# Designing a nanobody against a DUF1902 protein

The target is a DUF1902 domain-containing protein from Comamonadaceae.

Target sequence: MVNVIRPNFNRTPPFVAEVVFDAESGMWVASCDALCVATEAPSYEAVISRFWEVAPEIAAANGISFDENSRVEFRHIEDANTRKAL

Starting nanobody, numbered sequentially: QVQLVESGGGLVQAGGSLRLSCAASESIFRSYAMGWFRQAPGPEREFVATIFSGSGRTYYRNSVKGRFTISRDNAKNTVYLQMNNMKPEDTAVYYCAANKLFVSRNAELWDYWGQGTQVTVSS

Structure prediction before any mutation:
């Protein structure tokens, strides 16, 4: 079975980070199992910023290659309740 | 002084239950993610469970999922570890830990630690 050809400008595929809003607490949570990282913050932009701030240190401590050329796909699901809380 | 104080350790029969508590100072508890690690004979503290301060979201080591539950009581500044269906391999010194910005399975990344409490599971 032949896979779809994709441009490969570095050695690793994008990491996938799940981003969820917890309406009960008002907190945003970003997590990436592949990087062994999870963090939270009070806004969407803040949690993305914090993810980038902490992920290199956590990846390095866990022996995972992560640098400025690494790519992250942030997956965020939203409904009407999430919009209202924003 | 900011402190973490564990309690509730002891001896339990295999299949039994035990509840650990970790009392935290007000400043640590409200701003910090909390977690439990354990150390059996050997050099490494291994991740058991973590819980965020804001969202309350939890993460578990695979070998304890379904048997252990981490929770927090903000009114008492206390985090708990309910351990059910305990096995001899759960025998260890259990440590409470706190970390401000993130949770991690890597013990080396955690800022604050309690003194540890011994848990022993007999056959």
């Amino acid at each position: 079975m032949v896979n779809v050809i994709r441009p490969n400008f570095n050695r690793t595929p994008p990491f996938v980070a799940e981003v969820v809003f917890d309406a009960e607490s008002g907190m945003w949570v970003a997590s990436c199992d592949a990087l062994c990282v999870a963090t939270e913050a009070p806004s969407y932009e803040a949690v993305i910023s914090r993810f980038w701030e902490v992920a290199p240190e956590i990846a390095a401590a866990n022996g995972i290659s992560f640098d400025e050329n690494s790519r992250v796909e942030f997956r965020h699901i939203e409904d009407a309740n999430t919009r209202k809380a924003l | 002084q900011v402190q973490l104080v564990e309690s509730g350790g002891g001896l339990v029969q295999a299949g039994g239950s035990l509840r650990l508590s970790c009392a935290a100072s007000e400043s640590i508890f409200r701003s910090y993610a909390m977690g439990w690690f354990r150390q059996a004979p050997g050099p490494e503290r291994e991740f058991v469970a973590t819980i965020f301060s804001g969202s309350g979201r939890t993460y578990y080591r695979n070998s304890v999922k379904g048997r252990f539950t981490i929770s927090r009581d903000n009114a008492k500044n206390t985090v708990y570890l309910q351990m059910n269906n305990m096995k001899p391999e759960d025998t260890a010194v259990y440590y409470c830990a706190a970390n401000k910005l993130f949770v991690s399975r890597n013990a080396e990344l955690w800022d604050y630690w309690g003194q540890g409490t011994q848990v022993t599971v007999s056959s």

Every structure and binding effect described here is predicted by computation rather than measured.

## CDR2 and CDR3 along the target's strands

Q: What happens when the binder changes Ser53 to Glu, Val103 to Thr and Arg105 to Gly?

A: The variant ranks far worse than the start, which remains the working design. Originally, Ser53 and Arg105 only graze target Glu40 and Cys36, respectively, while Val103 lies against target Ala38, pairing backbones with it. No reliable pose emerges. Glu53 might repel Glu40, but the substitutions cannot be separated.

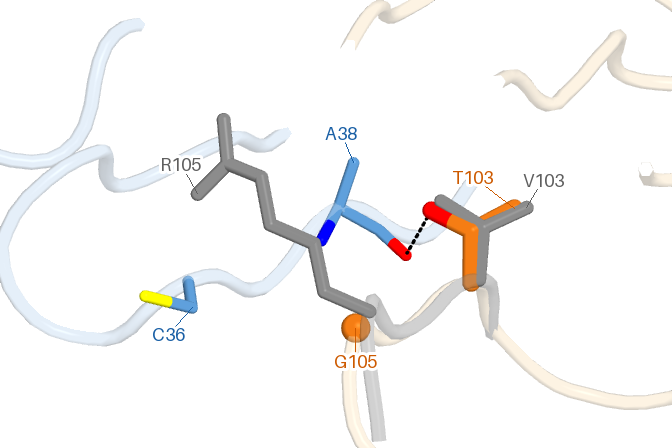
Val103 to Thr and Arg105 to Gly near target Cys36 and Ala38, with old side chains gray, new ones orange and target residues blue. Only one of the repeated predictions is pictured each time, with dashes for its possible hydrogen bonds; the discussion ignores those that don't recur across predictions.

Q: How does Gly54 to His, in CDR2, fare alone?

A: It ranks worse and is dropped. Glycine's backbone hydrogen-bonds to target Glu40. Histidine keeps that bond, adds another and touches target Met27 and Glu40, so the contacts do not explain the loss.

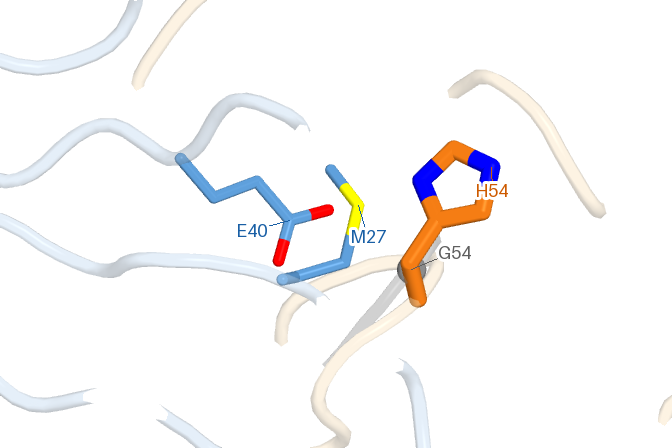
Gly54 to His beside target Met27 and Glu40.

## CDR3 and the target's helix

Q: What does Leu101 to Ile do?

A: This step ranks worse. Leu101 bonds through its backbone to target Thr39 and rests against the helix at Arg50 and Val54. Isoleucine yields no dependable pose. It is equally hydrophobic but branches nearer the backbone, which suggests that shape matters here.

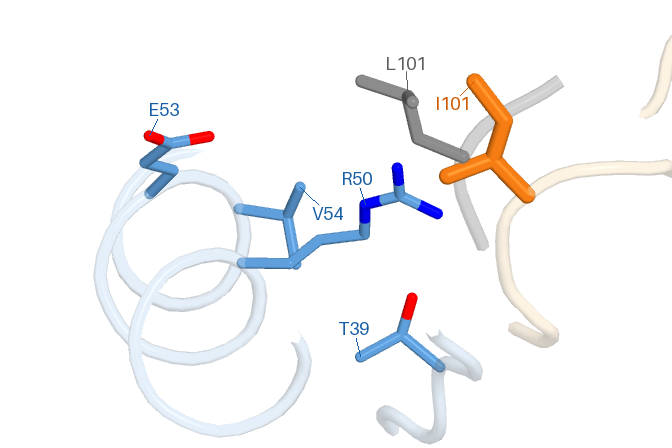
Leu101 to Ile near target Thr39, Arg50, Glu53 and Val54.

Q: What about Leu101 to Asp, Val103 to Ala and Asn106 to Gly?

A: The combination ranks worse, and its placement is uncertain. It trims the hydrophobic side chains facing target Val54 and Ala38 and removes the amide that bonds to target Ala61's backbone. Any of these could contribute.

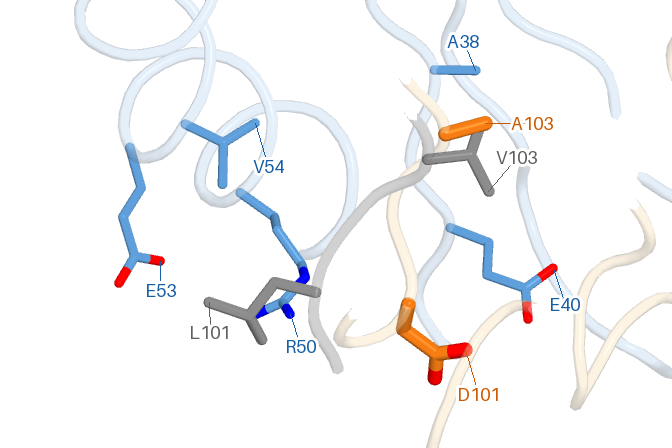
Leu101 to Asp and Val103 to Ala near target Ala38, Arg50 and Val54.

Q: How does Gly54 to His do alongside Phe102 to Tyr?

A: The pair ranks worse. His54 again reaches target Met27 and Glu40. Tyr102 keeps phenylalanine's contacts with target Thr39, Val54 and Ile58 and adds Val37, but its hydroxyl finds no partner. Leaving that polar group unpaired may carry a cost.

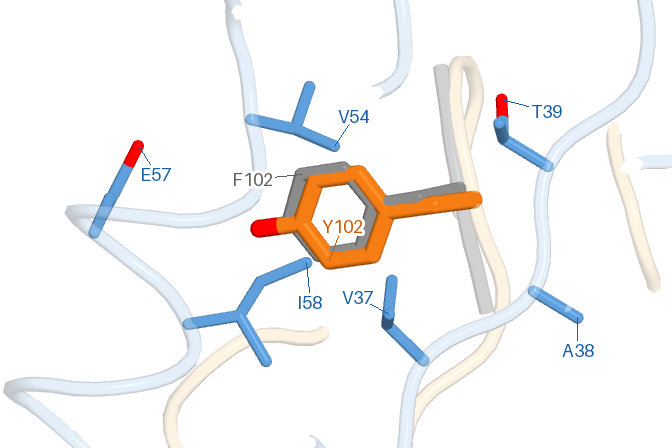
Phe102 to Tyr among target Val37, Thr39, Val54, Glu57 and Ile58.

Q: What follows from Leu101 to Asn with Asn106 to His?

A: The result ranks worse, so the start remains the working design. No trustworthy pose shows whether the polar Asn101 can replace leucine against the target's helix, or whether His106 can bond to target Ala61.

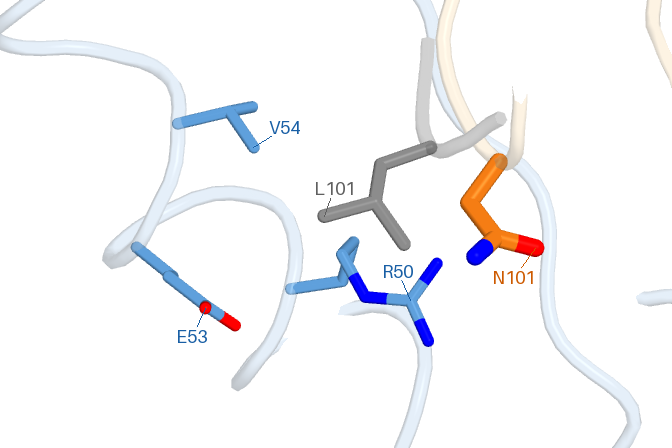
Leu101 to Asn near target Arg50, Glu53 and Val54.

## The loops around Cys36 and Glu40 of the target

Q: What is the effect of Arg105 to Asn, in CDR3?

A: It ranks better and becomes the working design. Arginine only brushes target Cys36, whereas asparagine settles against it, and binder Ser55 gains contact with target Met27. The shorter, neutral side chain probably fits this spot more easily.

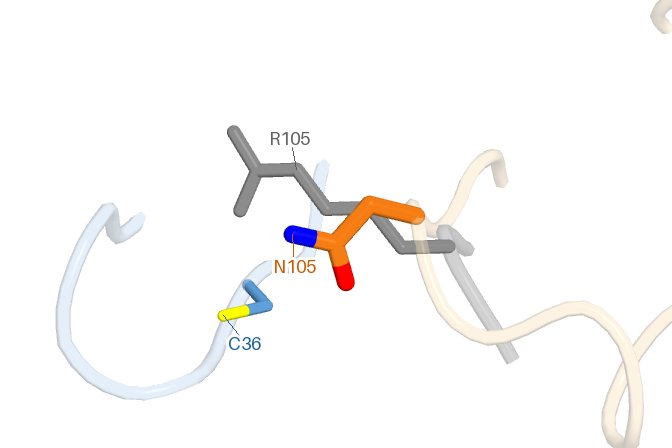
Arg105 to Asn beside target Cys36.

Q: How does Ser55 to Leu compare?

A: It ranks far worse. Ser55 sits against target Asp22 and Met27 and bonds to Glu40 through both backbone and hydroxyl. Leucine gives no reliable pose, plausibly because it lacks the hydroxyl and brings hydrophobic bulk between acidic groups.

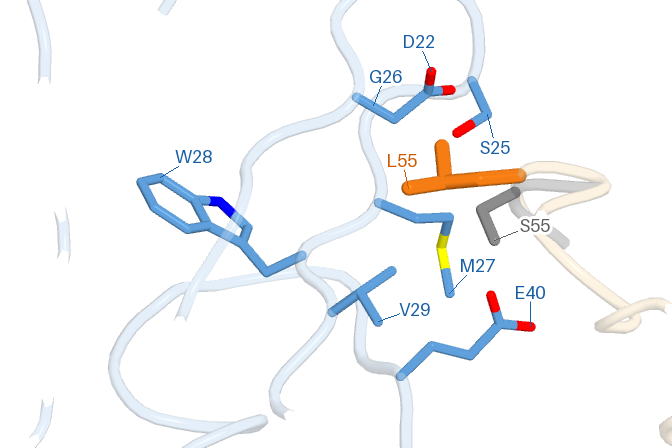
Ser55 to Leu, overlaid on the working design's pose, near target Asp22, Met27 and Glu40.

Q: What comes of Phe52 to Gln, Ser53 to Arg and Ser104 to Gly?

A: Together they rank far worse and leave the pose unresolved. In the working design, Phe52 covers target Ala38, Thr39 and Glu40, Ser53 skims Glu40, and Ser104 bonds to target Cys36's backbone. Lost hydrophobic cover, crowding by arginine and the missing hydroxyl are all possible causes.

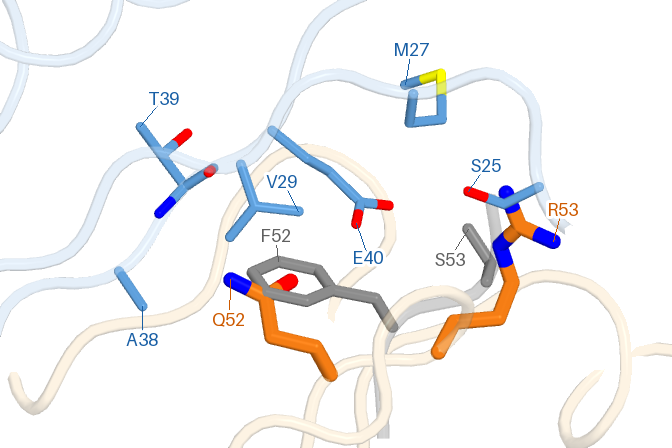
Phe52 to Gln and Ser53 to Arg near target Ala38, Thr39 and Glu40.

## Contacts across the strands and helix

Q: Where do Leu101 to Ser and Asn106 to Ile lead?

A: This variant ranks worse. Ser101 keeps the backbone bond to target Thr39 and swaps leucine's packing against Arg50 for a hydrogen bond. Ile106 touches target Ala61 and Asn62 but cannot make asparagine's hydrogen bonds to them. Binder Ser104 gains target Ile58, while Ser55 loses Met27. The original pairing of hydrophobic 101 and polar 106 seems to suit the helix better.

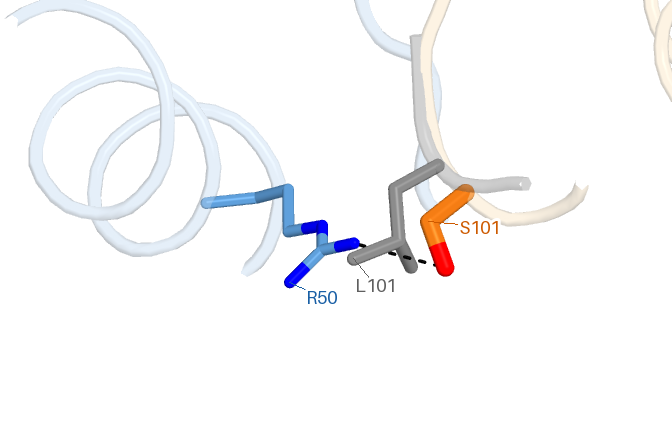
Leu101 to Ser beside target Arg50.

Q: What if Phe52 to Leu, Gly54 to His and Phe102 to Tyr come together?

A: The trio ranks far better and is carried forward. Leu52 keeps the contacts with target Ala38, Thr39 and Glu40. His54 touches target Met27, which binder Ser55 leaves, and adds a bond to Glu40, as does the backbone of binder Ser53. Phe102 was touching only target Val54 and Ile58; tyrosine also reaches Val37, Thr39 and Glu57, hydrogen-bonding to the last.

His54 with Tyr102 ranked worse earlier, without Leu52 or Asn105. The new surroundings may let the tyrosine's hydroxyl find a partner, but no single substitution can claim the gain.

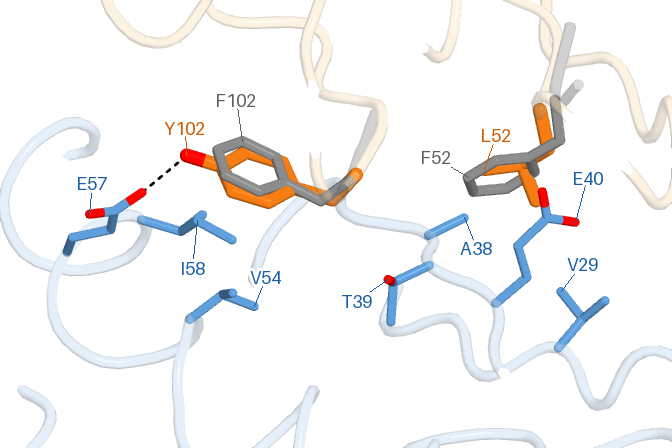
Phe102 to Tyr and Phe52 to Leu near target Ala38, Thr39, Glu40, Glu57 and Ile58.

Q: How do Ser53 to Ala, Ser55 to Asp and Leu109 to Ile fare?

A: They rank far worse, with no credible pose. The original serines both bond to target Glu40, and Leu109 lies against target Ile58 and Ala61. Asp55 would put negative charge near target Asp22 and Glu40, a likely problem, though the other substitutions may contribute.

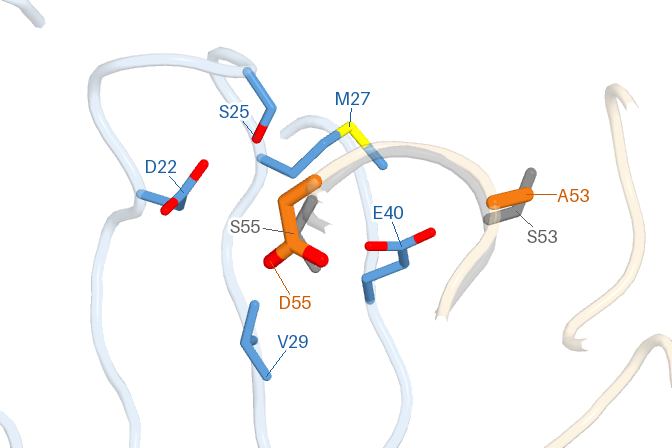
Ser55 to Asp and Ser53 to Ala, overlaid on the working design's pose, near target Asp22 and Glu40.

## The target's strand from Cys36 to Glu40

Q: What do Ser53 to Gly and Val103 to Thr bring?

A: The pair ranks better and joins the working design. Gly53 retains the backbone bond to target Glu40. Thr103 keeps the backbone pairing with target Ala38 and trades valine's hydrophobic contact for a hydroxyl bond to that backbone. Binder Leu52 also reaches target Val29. Threonine's valine-like shape and added hydroxyl may suit an exposed strand, although it also appeared in the first step, so its partners seem to matter.

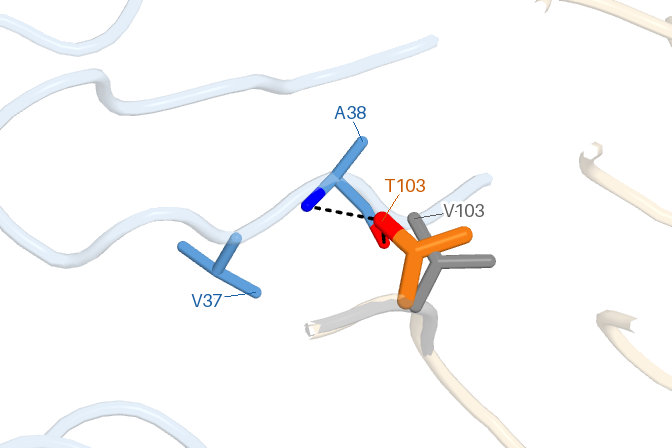
Val103 to Thr beside target Val37 and Ala38.

Q: What does Ser104 to Met change?

A: The design ranks far worse, and serine stays. Ser104 is now only lightly in contact with target Cys36; methionine pairs backbones with it and spreads over Cys36, Val37 and Ala38. Binder Lys100 gains a bond to target Arg50, and Tyr102 pairs with Ala38. However, Leu101 loses its bond to target Thr39, Leu52 leaves Thr39 and Tyr102 leaves Val37. The larger side chain appears to shift CDR3 along the strand, at a cost the new contacts do not repay.

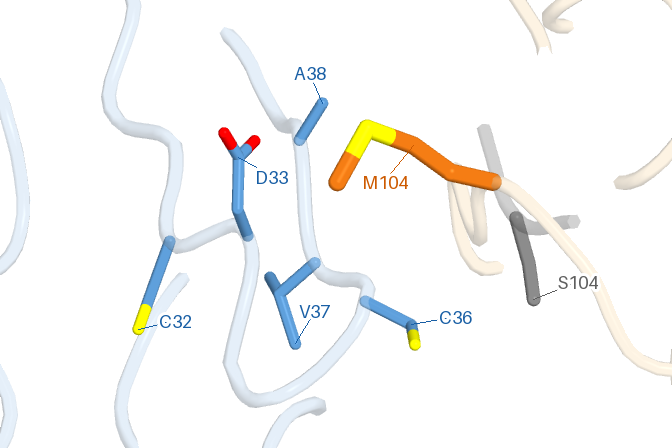
Ser104 to Met near target Cys36, Val37 and Ala38.

Q: What happens on reverting Leu52 to Phe, His54 to Gly and Thr103 to Val?

A: The reversion ranks worse. Position 52 loses target Val29, position 54 loses Met27, and position 103 loses its hydroxyl bond to Ala38. Binder Leu101 regains target Val54, but Gly53 lets go of Glu40, Tyr102 of Val37 and Asn105 of Cys36. Keeping Tyr102 is apparently not enough to preserve the fit.

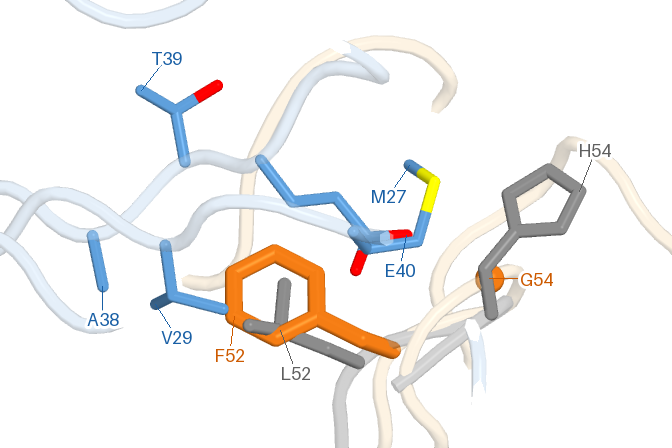
Leu52 to Phe and His54 to Gly near target Met27, Val29 and Glu40.

Q: And on reverting Gly53 to Ser, His54 to Gly and Tyr102 to Phe?

A: This too ranks worse. Ser53 adds a bond to target Glu40, and binder Leu109 touches Glu57. However, Gly54 gives up packing against target Met27 and Glu40, Phe102 cannot bond to Glu57, and binder Leu52 loses Val29. Those losses presumably outweigh the gains.

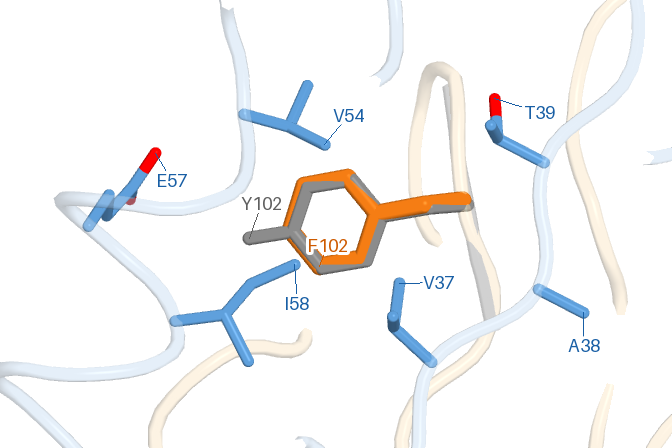
Tyr102 to Phe among target Val37, Thr39, Val54, Glu57 and Ile58.

## The whole interface

The best design overall carries Leu52, Gly53, His54, Tyr102, Thr103 and Asn105. It ranks far better than the start, and its interface is predicted with confidence.

Final sequence: QVQLVESGGGLVQAGGSLRLSCAASESIFRSYAMGWFRQAPGPEREFVATILGHSGRTYYRNSVKGRFTISRDNAKNTVYLQMNNMKPEDTAVYYCAANKLYTSNNAELWDYWGQGTQVTVSS

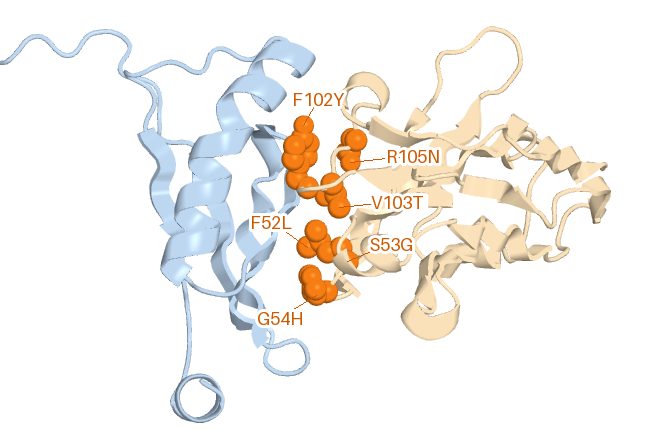
The final complex, target pale blue and binder pale orange, with side chains that differ from the start as orange spheres.

In CDR2, the predictions favor hydrogen-bond donors around target Glu40: the backbones of binder positions 53 to 55 and the hydroxyl of Ser55. Leu52 covers the neighboring strand surface, and His54 reaches target Met27, though it appears only in certain favored combinations. Binder Arg57 and Tyr59, never varied, contact target Val29 and Ala38.

In CDR3, the predictions favor leucine at 101 against target Arg50, with its backbone bonded to Thr39, and an aromatic ring at 102 between strand and helix, ideally a tyrosine able to reach Glu57. Thr103 pairs with target Ala38, and compact Asn105 meets Cys36. Asn106 bonds to target Ala61 and Asn62, while hydrophobic Leu109 covers Ile58 and Ala61.

The predictions disfavor leucine at 55, methionine at 104 and even the mild switch to isoleucine at 101. Charged residues at 53 or 55 and polar ones at 101 also look unfavorable, though they were tried only in combinations. Overall, the modelled target prefers a binder that stays aligned with its strand and satisfies its acidic groups over one that merely adds contacts.